Nanobody design against a Selenomonadaceae acyl-CoA thioesterase

This site on the acyl-CoA thioesterase mixes oily and polar chemistry. A helix near the N-terminus sets methionine, leucine and phenylalanine among polar and charged side chains, and the C-terminal loop lies nearby. A binder has to cover nonpolar surface while compensating any polar groups it takes out of water.

Target sequence: MEETLKRVEMLLLSFYQDNPFVQYLGIKVESVEFGKVQLSMQIHHECTNVYKIAHGGALMSVADTAMGAACLSVNKKVVTLDFNINLMKAVPEDQLIYAVGRILHNGARTIVAECDIVDAANKIYGKARGTFFVNEKFAE

Starting nanobody (VHH): DVQLVESGGGLVQPGGSLRLSCAASESLIRLGSMAWYRQGPGEQRELVAVITIRGKAYYADSVKGRFTISRDNAKNMVYLLMSNLRPEDTAVYYCNRAGKGPWGQGTQVTVSS

Predicted starting complex, target first:
């Protein structure tokens, strides 16, 4: 059980290390649990809008990635079918945020997941939900 | 379909070393992350190590510090250098793309005095 999760964590880390978009955004994997993955991202200048706060698209990207990572943590590769986010508070340039993705429904063909975007004190900056289509197992 | 051929296994005493090789029939860059797995008698196959296209390596806790995965993209070769071998490392070792099958014959490693 614990060794199986360690194996999935190794594969998940390697999967995102090879993803140029994840690397460009500066997304890091902080922790992996069964059905729950925490990512971090520091908002760099190129991810800001004209007001010097995080572009909504950058926050959408880390939330989608966190929910997709939660799917990988239950051994399922997915594509996004539906994604919704409410952006509640501005995230200034250079701030470190965490995207906490978790599974709500672990179906055979579809997964429902959510993501909280928070800071180190768990102050909420955004909340996302998505539906994902299961393509195949992540690891055999 | 890609073919992956493992070699370099054998009988070794505890504390010894072996270097496993994996020859791929096509470009390792196209295949992506490569991995070594092992399966002991009556056990499920377990992931031992992963190496990314750019050479970043990840290891199972049981082998960390003792095993080194590497790749030579020009030669389409993946390697596993195993040091300080223990009886519990006895297994058939398989090379593949990270997280994927199908599996080849593997190469047997036996650690016994």
């Amino acid at each position: 059980m614990e060794e199986t999760l360690k194996r999935v964590e190794m594969l998940l880390l390697s999967f995102y290390q090879d993803n140029p978009f994840v690397q460009y955004l500066g997304i890091k994997v902080e922790s992996v649990e069964f059905g729950k993955v925490q990512l971090s991202m520091q908002i760099h200048h190129e991810c800001t809008n004209v007001y010097k706060i995080a572009h909504g698209g950058a926050l959408m990207s880390v939330a989608d990635t966190a929910m997709g990572a939660a799917c990988l943590s239950v051994n399922k590769k997915v594509v996004t079918l539906d994604f919704n986010i409410n952006l509640m508070k501005a995230v200034p340039e250079d701030q470190l945020i965490y995207a906490v993705g978790r599974i709500l429904h672990n179906g055979a063909r579809t997964i429902v997941a959510e993501c909280d975007i928070v800071d180190a004190a768990n102050k909420i900056y955004g909340k996302a939900r998505g539906t994902f289509f299961v393509n195949e197992k992540f690891a055999e | 379909d890609v073919q992956l051929v493992e070699s370099g296994g054998g009988l070794v005493q505890p504390g010894g070393s072996l270097r496993l090789s994996c020859a791929a029939s096509e470009s390792l860059i196209r295949l992506g992350s490569m991995a070594w797995y092992r399966q002991g008698p009556g056990e499920q196959r377990e992931l031992v190590a992963v190496i990314t296209i750019r050479g970043k390596a990840y290891y199972a806790d049981s082998v960390k510090g003792r095993f080194t995965i590497s790749r030579d993209n020009a030669k389409n070769m993946v390697y596993l250098l195993m040091s300080n071998l223990r009886p519990e490392d006895t297994a058939v070792y398989y090379c593949n793309r990270a997280g994927k099958g199908p599996w080849g014959q593997g190469t047997q490693v036996t650690v016994s005095s």

Numbering runs sequentially along each chain and follows no antibody scheme. Every structure and every verdict on binding here is computed, not measured.

Design 1. V50->I/Y59->F changes two CDR2 residues that only graze the target, V50 at M10, L11 and S14, and Y59 at M10. With both in place, predicted binding is stronger than for the starting sequence. I50 rests against all three helix residues, while F59 stays marginal. Neither change is tested alone here, so the credit is unassigned. Both enter the parent sequence, the best design so far and the basis for the next.

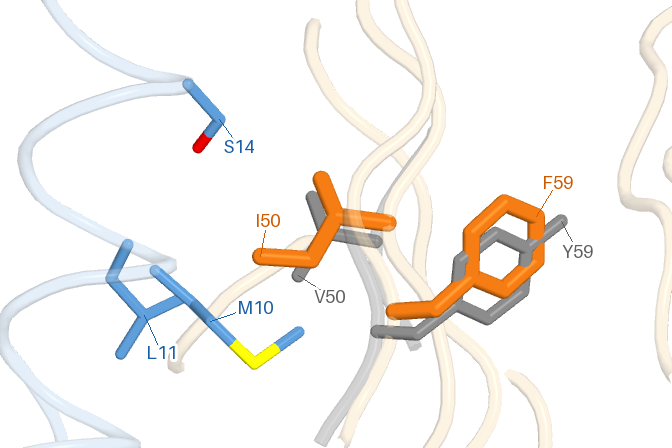
V50->I/Y59->F beside target M10, L11 and S14, with old side chains gray, new ones orange and target residues blue. These views use one predicted model apiece and draw its polar contacts as dashes; the text goes by what most predictions agree on, which may be fewer bonds.

Design 2. In CDR2, T52->A/I53->R replaces a threonine lying against target S14 and Q17 and an isoleucine that touches D18 and hydrogen-bonds to it through the backbone. Relative to the parent sequence, the pair strengthens the predicted association. A52 still meets Q17, R53 adds a bond to the D18 backbone, and binder S33 gains bonds to target S14 and D18. The smaller alanine may let the loops settle while arginine complements the acidic site. Both changes are kept.

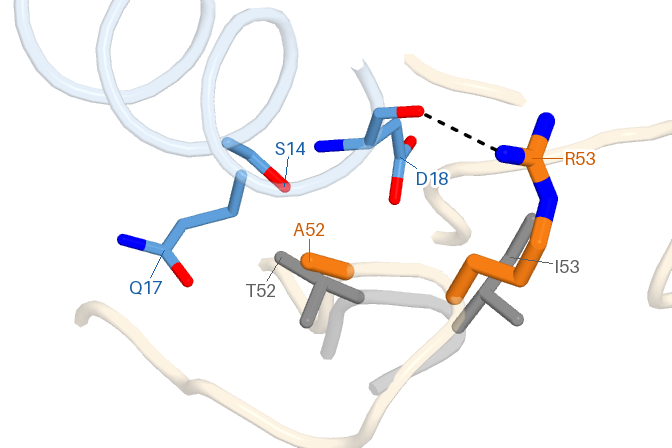
T52->A/I53->R with target S14, Q17 and D18.

Design 3. Y58->I removes a CDR2 ring that spans target M10, L13, S14 and Q17. Computed binding strength seems far lower than for the parent sequence. No reliable pose emerges, perhaps because a short, branched side chain cannot cover the helix as a flat ring does.

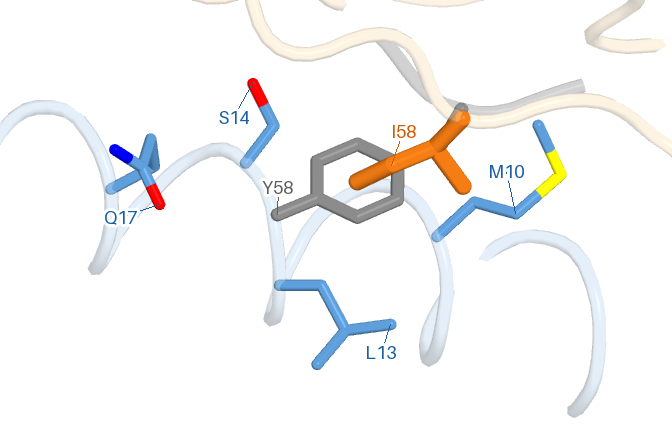
Y58->I with target M10, L13, S14 and Q17.

Design 4. Y58->W puts a larger ring over the same four target residues. In this model, it appears to leave the binder worse at binding than the parent sequence. W58 reaches all four, but binder S33 loses a hydrogen bond to target S14, suggesting that the extra bulk shifts the fit.

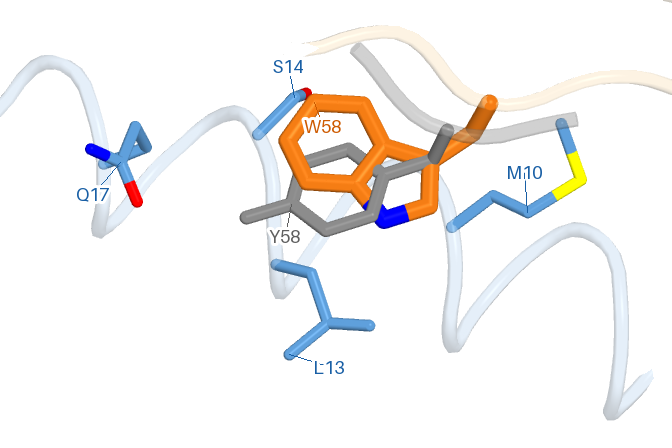
Y58->W with target M10, L13, S14 and Q17.

Design 5. R53->S shortens the CDR2 residue that covers target D18 and hydrogen-bonds to it. Applied to the parent sequence, it is predicted to yield a much looser binder. The complex has no dependable arrangement. Since the original isoleucine also contacts D18, the loss of bulk may matter as well as the loss of charge.

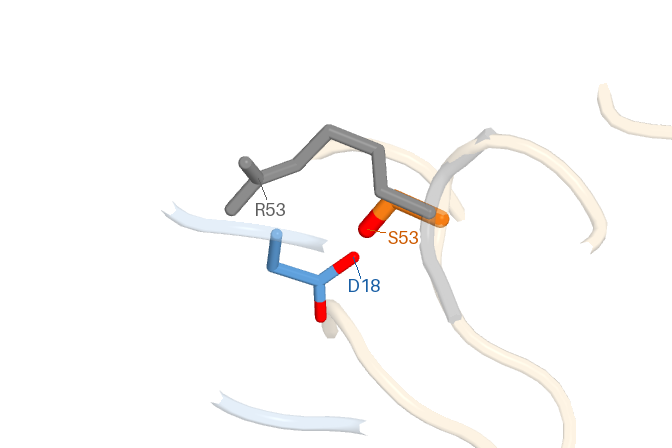
R53->S beside target D18.

Design 6. G99->R adds a side chain in CDR3, where glycine makes only a backbone-to-backbone hydrogen bond with target E140. With it in place, modelled binding is stronger than for the parent sequence. R99 retains that bond, lies against target L11, F15, F138 and A139, and bonds to the F138 backbone. Binder S33 loses its bond to the S14 backbone, and R99 replaces binder K100 as the positive charge near target K77. Bridging helix and loop probably outweighs the costs. The change is carried forward.

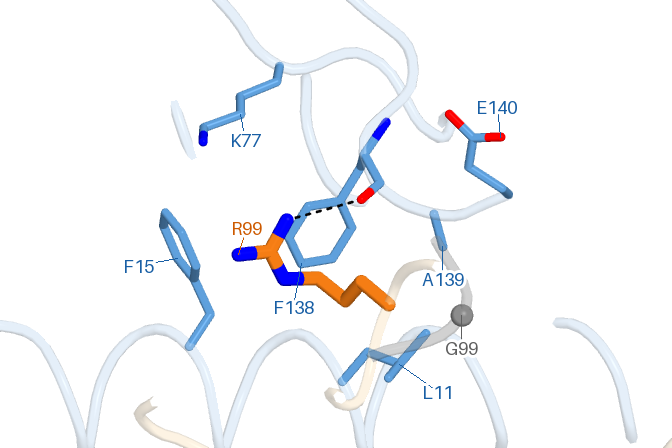
G99->R among target L11, F15, K77, F138, A139 and E140.

Design 7. I50->V restores the original CDR2 valine where isoleucine contacts target M10, L11 and S14. Relative to the parent sequence, it strengthens the computed association. V50 gives up L11, but binder S33 regains its bond to the S14 backbone and the backbone of binder A52 now bonds to S14. In this background, one carbon fewer may let the polar groups seat better. Valine stays.

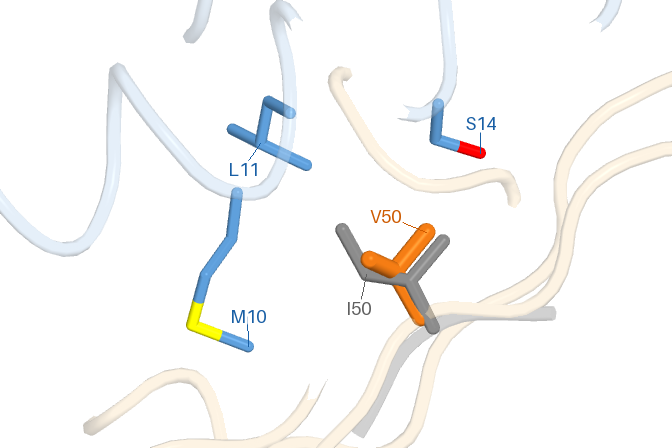
I50->V with target M10, L11 and S14.

Design 8. R53->E/K100->N reverses the CDR2 charge beside target D18 and replaces the CDR3 lysine resting on target E140. Predicted binding strength is far lower than for the parent sequence, and no trustworthy pose results. Repulsion between E53 and D18 is a plausible cause, though losing the lysine may contribute.

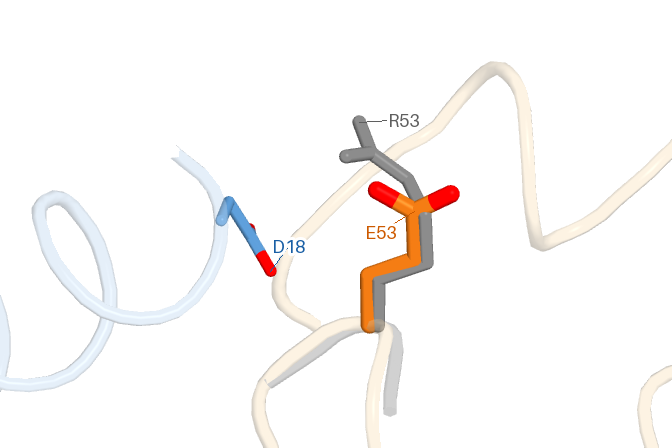
R53->E beside target D18, with the variant laid onto the earlier design's pose.

Design 9. R99->V/G101->L changes the CDR3 arginine that bridges the target's helix and loop, and a glycine whose backbone bonds to target E140. In this model, the pair leaves the binder far worse at binding than the parent sequence. V99 touches only target K77, and L101 makes no lasting contact. Either change could undo the hold on the loop.

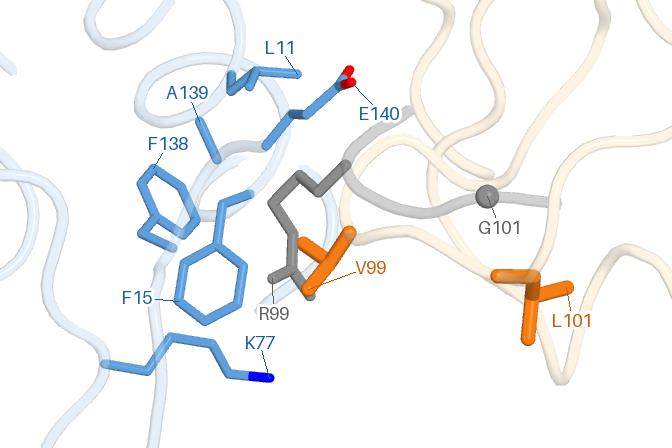
R99->V/G101->L with target L11, F15, K77, F138, A139 and E140.

Design 10. S33->N enlarges the CDR1 serine that hydrogen-bonds to target S14 and D18. Applied to the parent sequence, it is expected to yield a far looser binder. The nanobody cannot be placed with confidence. Asparagine can also form hydrogen bonds, so the likely problem is its size and geometry.

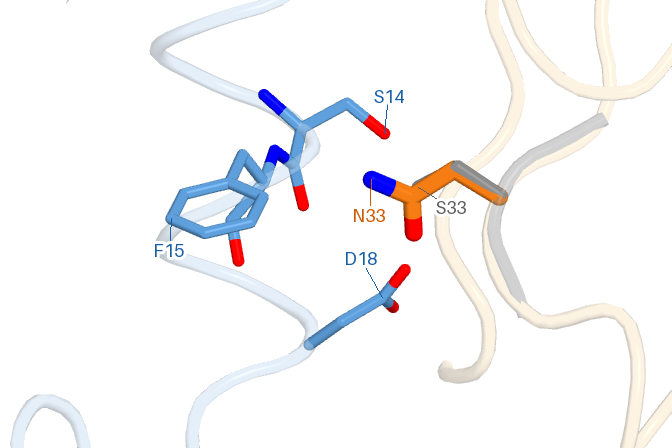
S33->N near target S14, F15 and D18, with the variant laid onto the earlier design's pose.

Design 11. Y58->F removes the hydroxyl from the CDR2 ring over target M10, L13, S14 and Q17. With this change, predicted binding is about the same as for the parent sequence. F58 keeps all four neighbours, which suggests that the ring does the work. The parent sequence retains tyrosine.

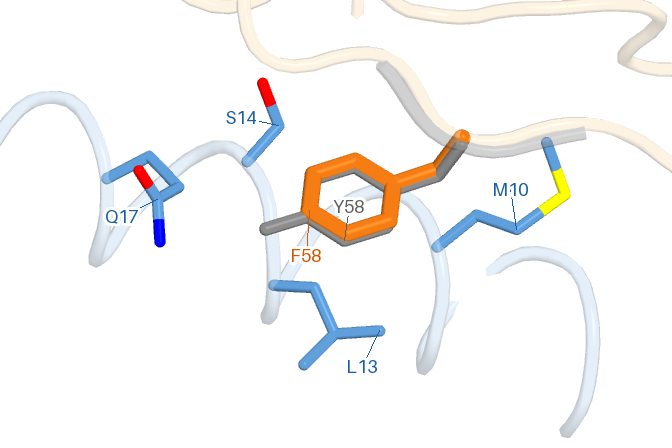
Y58->F with target M10, L13, S14 and Q17.

Design 12. S33->R/A52->H enlarges two small residues, S33 in CDR1, bonded to target S14 and D18, and A52 in CDR2, which bonds to S14 through its backbone and touches Q17. Relative to the parent sequence, the pair greatly weakens the modelled association. No convincing pose remains. Crowding against the helix is likely, but the two effects cannot be separated.

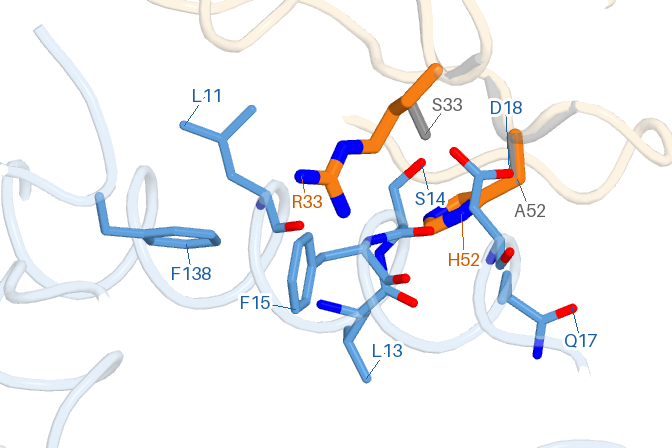
S33->R/A52->H laid onto the earlier design's pose, near target residues including S14, Q17 and D18.

Design 13. G101->L alone replaces the CDR3 glycine whose backbone bonds to target E140. Computed binding strength seems far lower than for the parent sequence. L101 finds no stable partner, binder R99 loses target L11 and its bond to F138, and binder A52 loses its bond to S14. Framework E46 also comes near the like-charged target E3. Glycine probably permits a CDR3 shape that leucine cannot adopt, which could be enough to explain design 9.

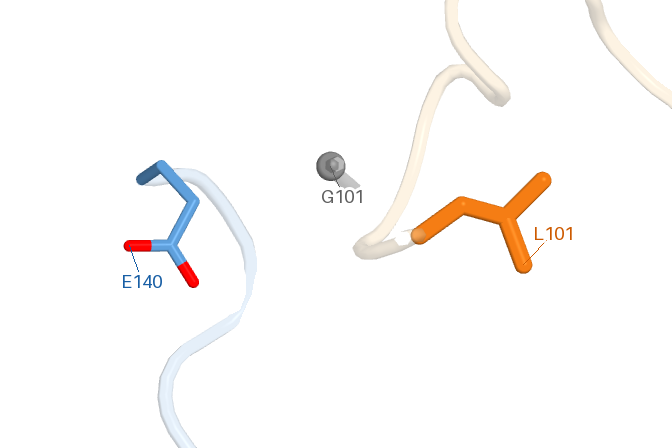
G101->L beside target E140.

Design 14. V50->L/R99->Y changes the CDR2 valine on target M10 and S14 and the CDR3 arginine reaching from the helix to E140. In this model, the binder appears far worse at binding than the parent sequence. L50 adds target L11, and Y99 bonds to the backbones of L11 and F15 but not to F138 or E140. Binder A52 loses its S14 bond, and Y58 leaves target Q17. The new helix contacts apparently cannot repay these losses, and either change may be responsible.

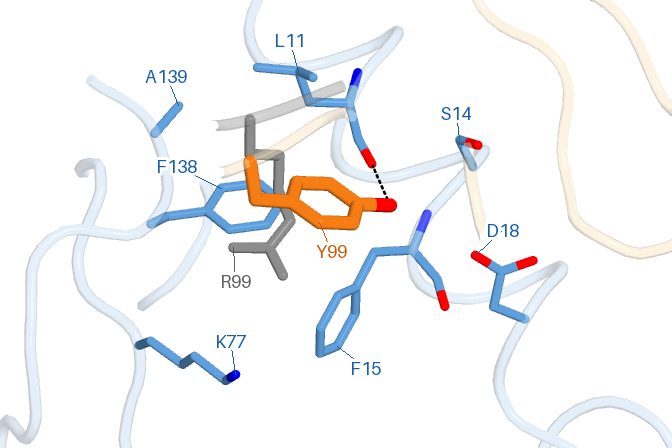
R99->Y among target L11, S14, F15, D18, K77, F138 and A139.

Design 15. I51->H changes a CDR2 residue that only brushes target S14. Applied to the parent sequence, it yields a much looser predicted binder. H51 has no persistent target contact, binder S33 and A52 each lose a bond to S14, and R53 no longer rests on target D18. This isoleucine usually points into a nanobody's core, so it may brace the neighbouring contact residues.

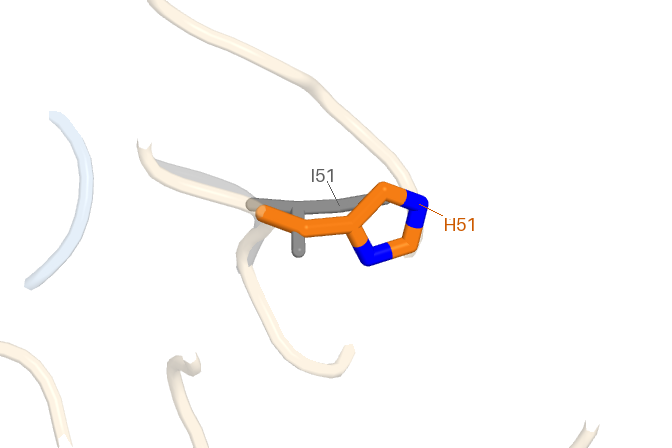
I51->H, with no target residue close enough to be drawn.

Design 16. Y58->H places a smaller, more polar ring in CDR2 where tyrosine covers target M10, L13, S14 and Q17. With it in place, predicted binding is far weaker than for the parent sequence, and the pose is unresolved. Aromaticity alone seems insufficient, perhaps because histidine is a poor partner for methionine and leucine.

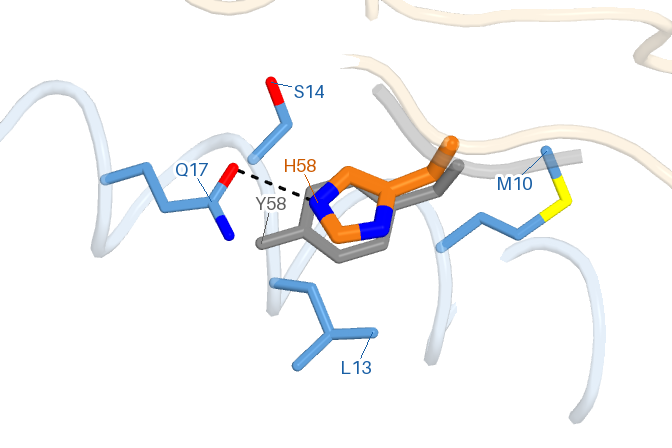
Y58->H with target M10, L13, S14 and Q17.

The best overall is design 7, which differs from the start by T52->A/I53->R/Y59->F/G99->R. It is predicted to bind far better than the starting nanobody, with a confidently modelled interface. The contacts reveal no clear role for F59.

Final sequence: DVQLVESGGGLVQPGGSLRLSCAASESLIRLGSMAWYRQGPGEQRELVAVIARRGKAYFADSVKGRFTISRDNAKNMVYLLMSNLRPEDTAVYYCNRARKGPWGQGTQVTVSS

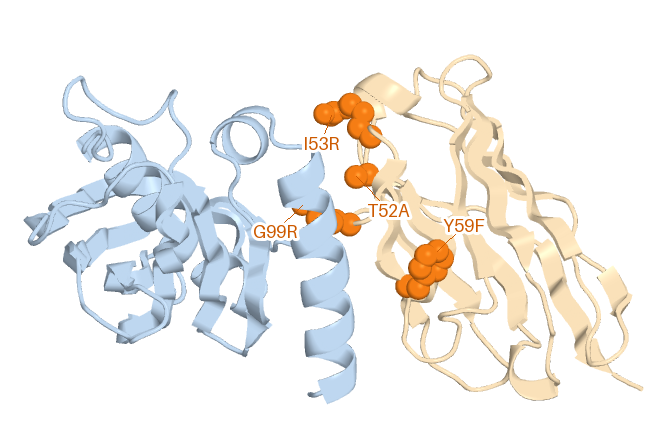
The whole final complex, with the target pale blue, the binder pale orange and side chains that differ from the start as orange spheres.

The predictions favor a binder that holds both the target's helix and its C-terminal loop. Along the helix, framework L47 covers target R7, M10 and L11, valine at 50 suits M10 and S14, and K56 rests on Q17. Position 58 does best with tyrosine or phenylalanine. Around target S14 and D18, the favored arrangement is small residues at 33 and 52, arginine at 53 and a supporting isoleucine at 51. In CDR3, arginine at 99 links helix to loop, while K100 and the G101 backbone meet target E140.

The predictions argue against enlarging binder S33 or G101, putting a short or acidic residue at 53, placing histidine at 51, or using isoleucine, histidine or tryptophan at 58. Valine and tyrosine at 99 also fare poorly, though each is tested only alongside another change. Extra hydrophobic contact appears not to pay when it costs the hydrogen bonds around target S14.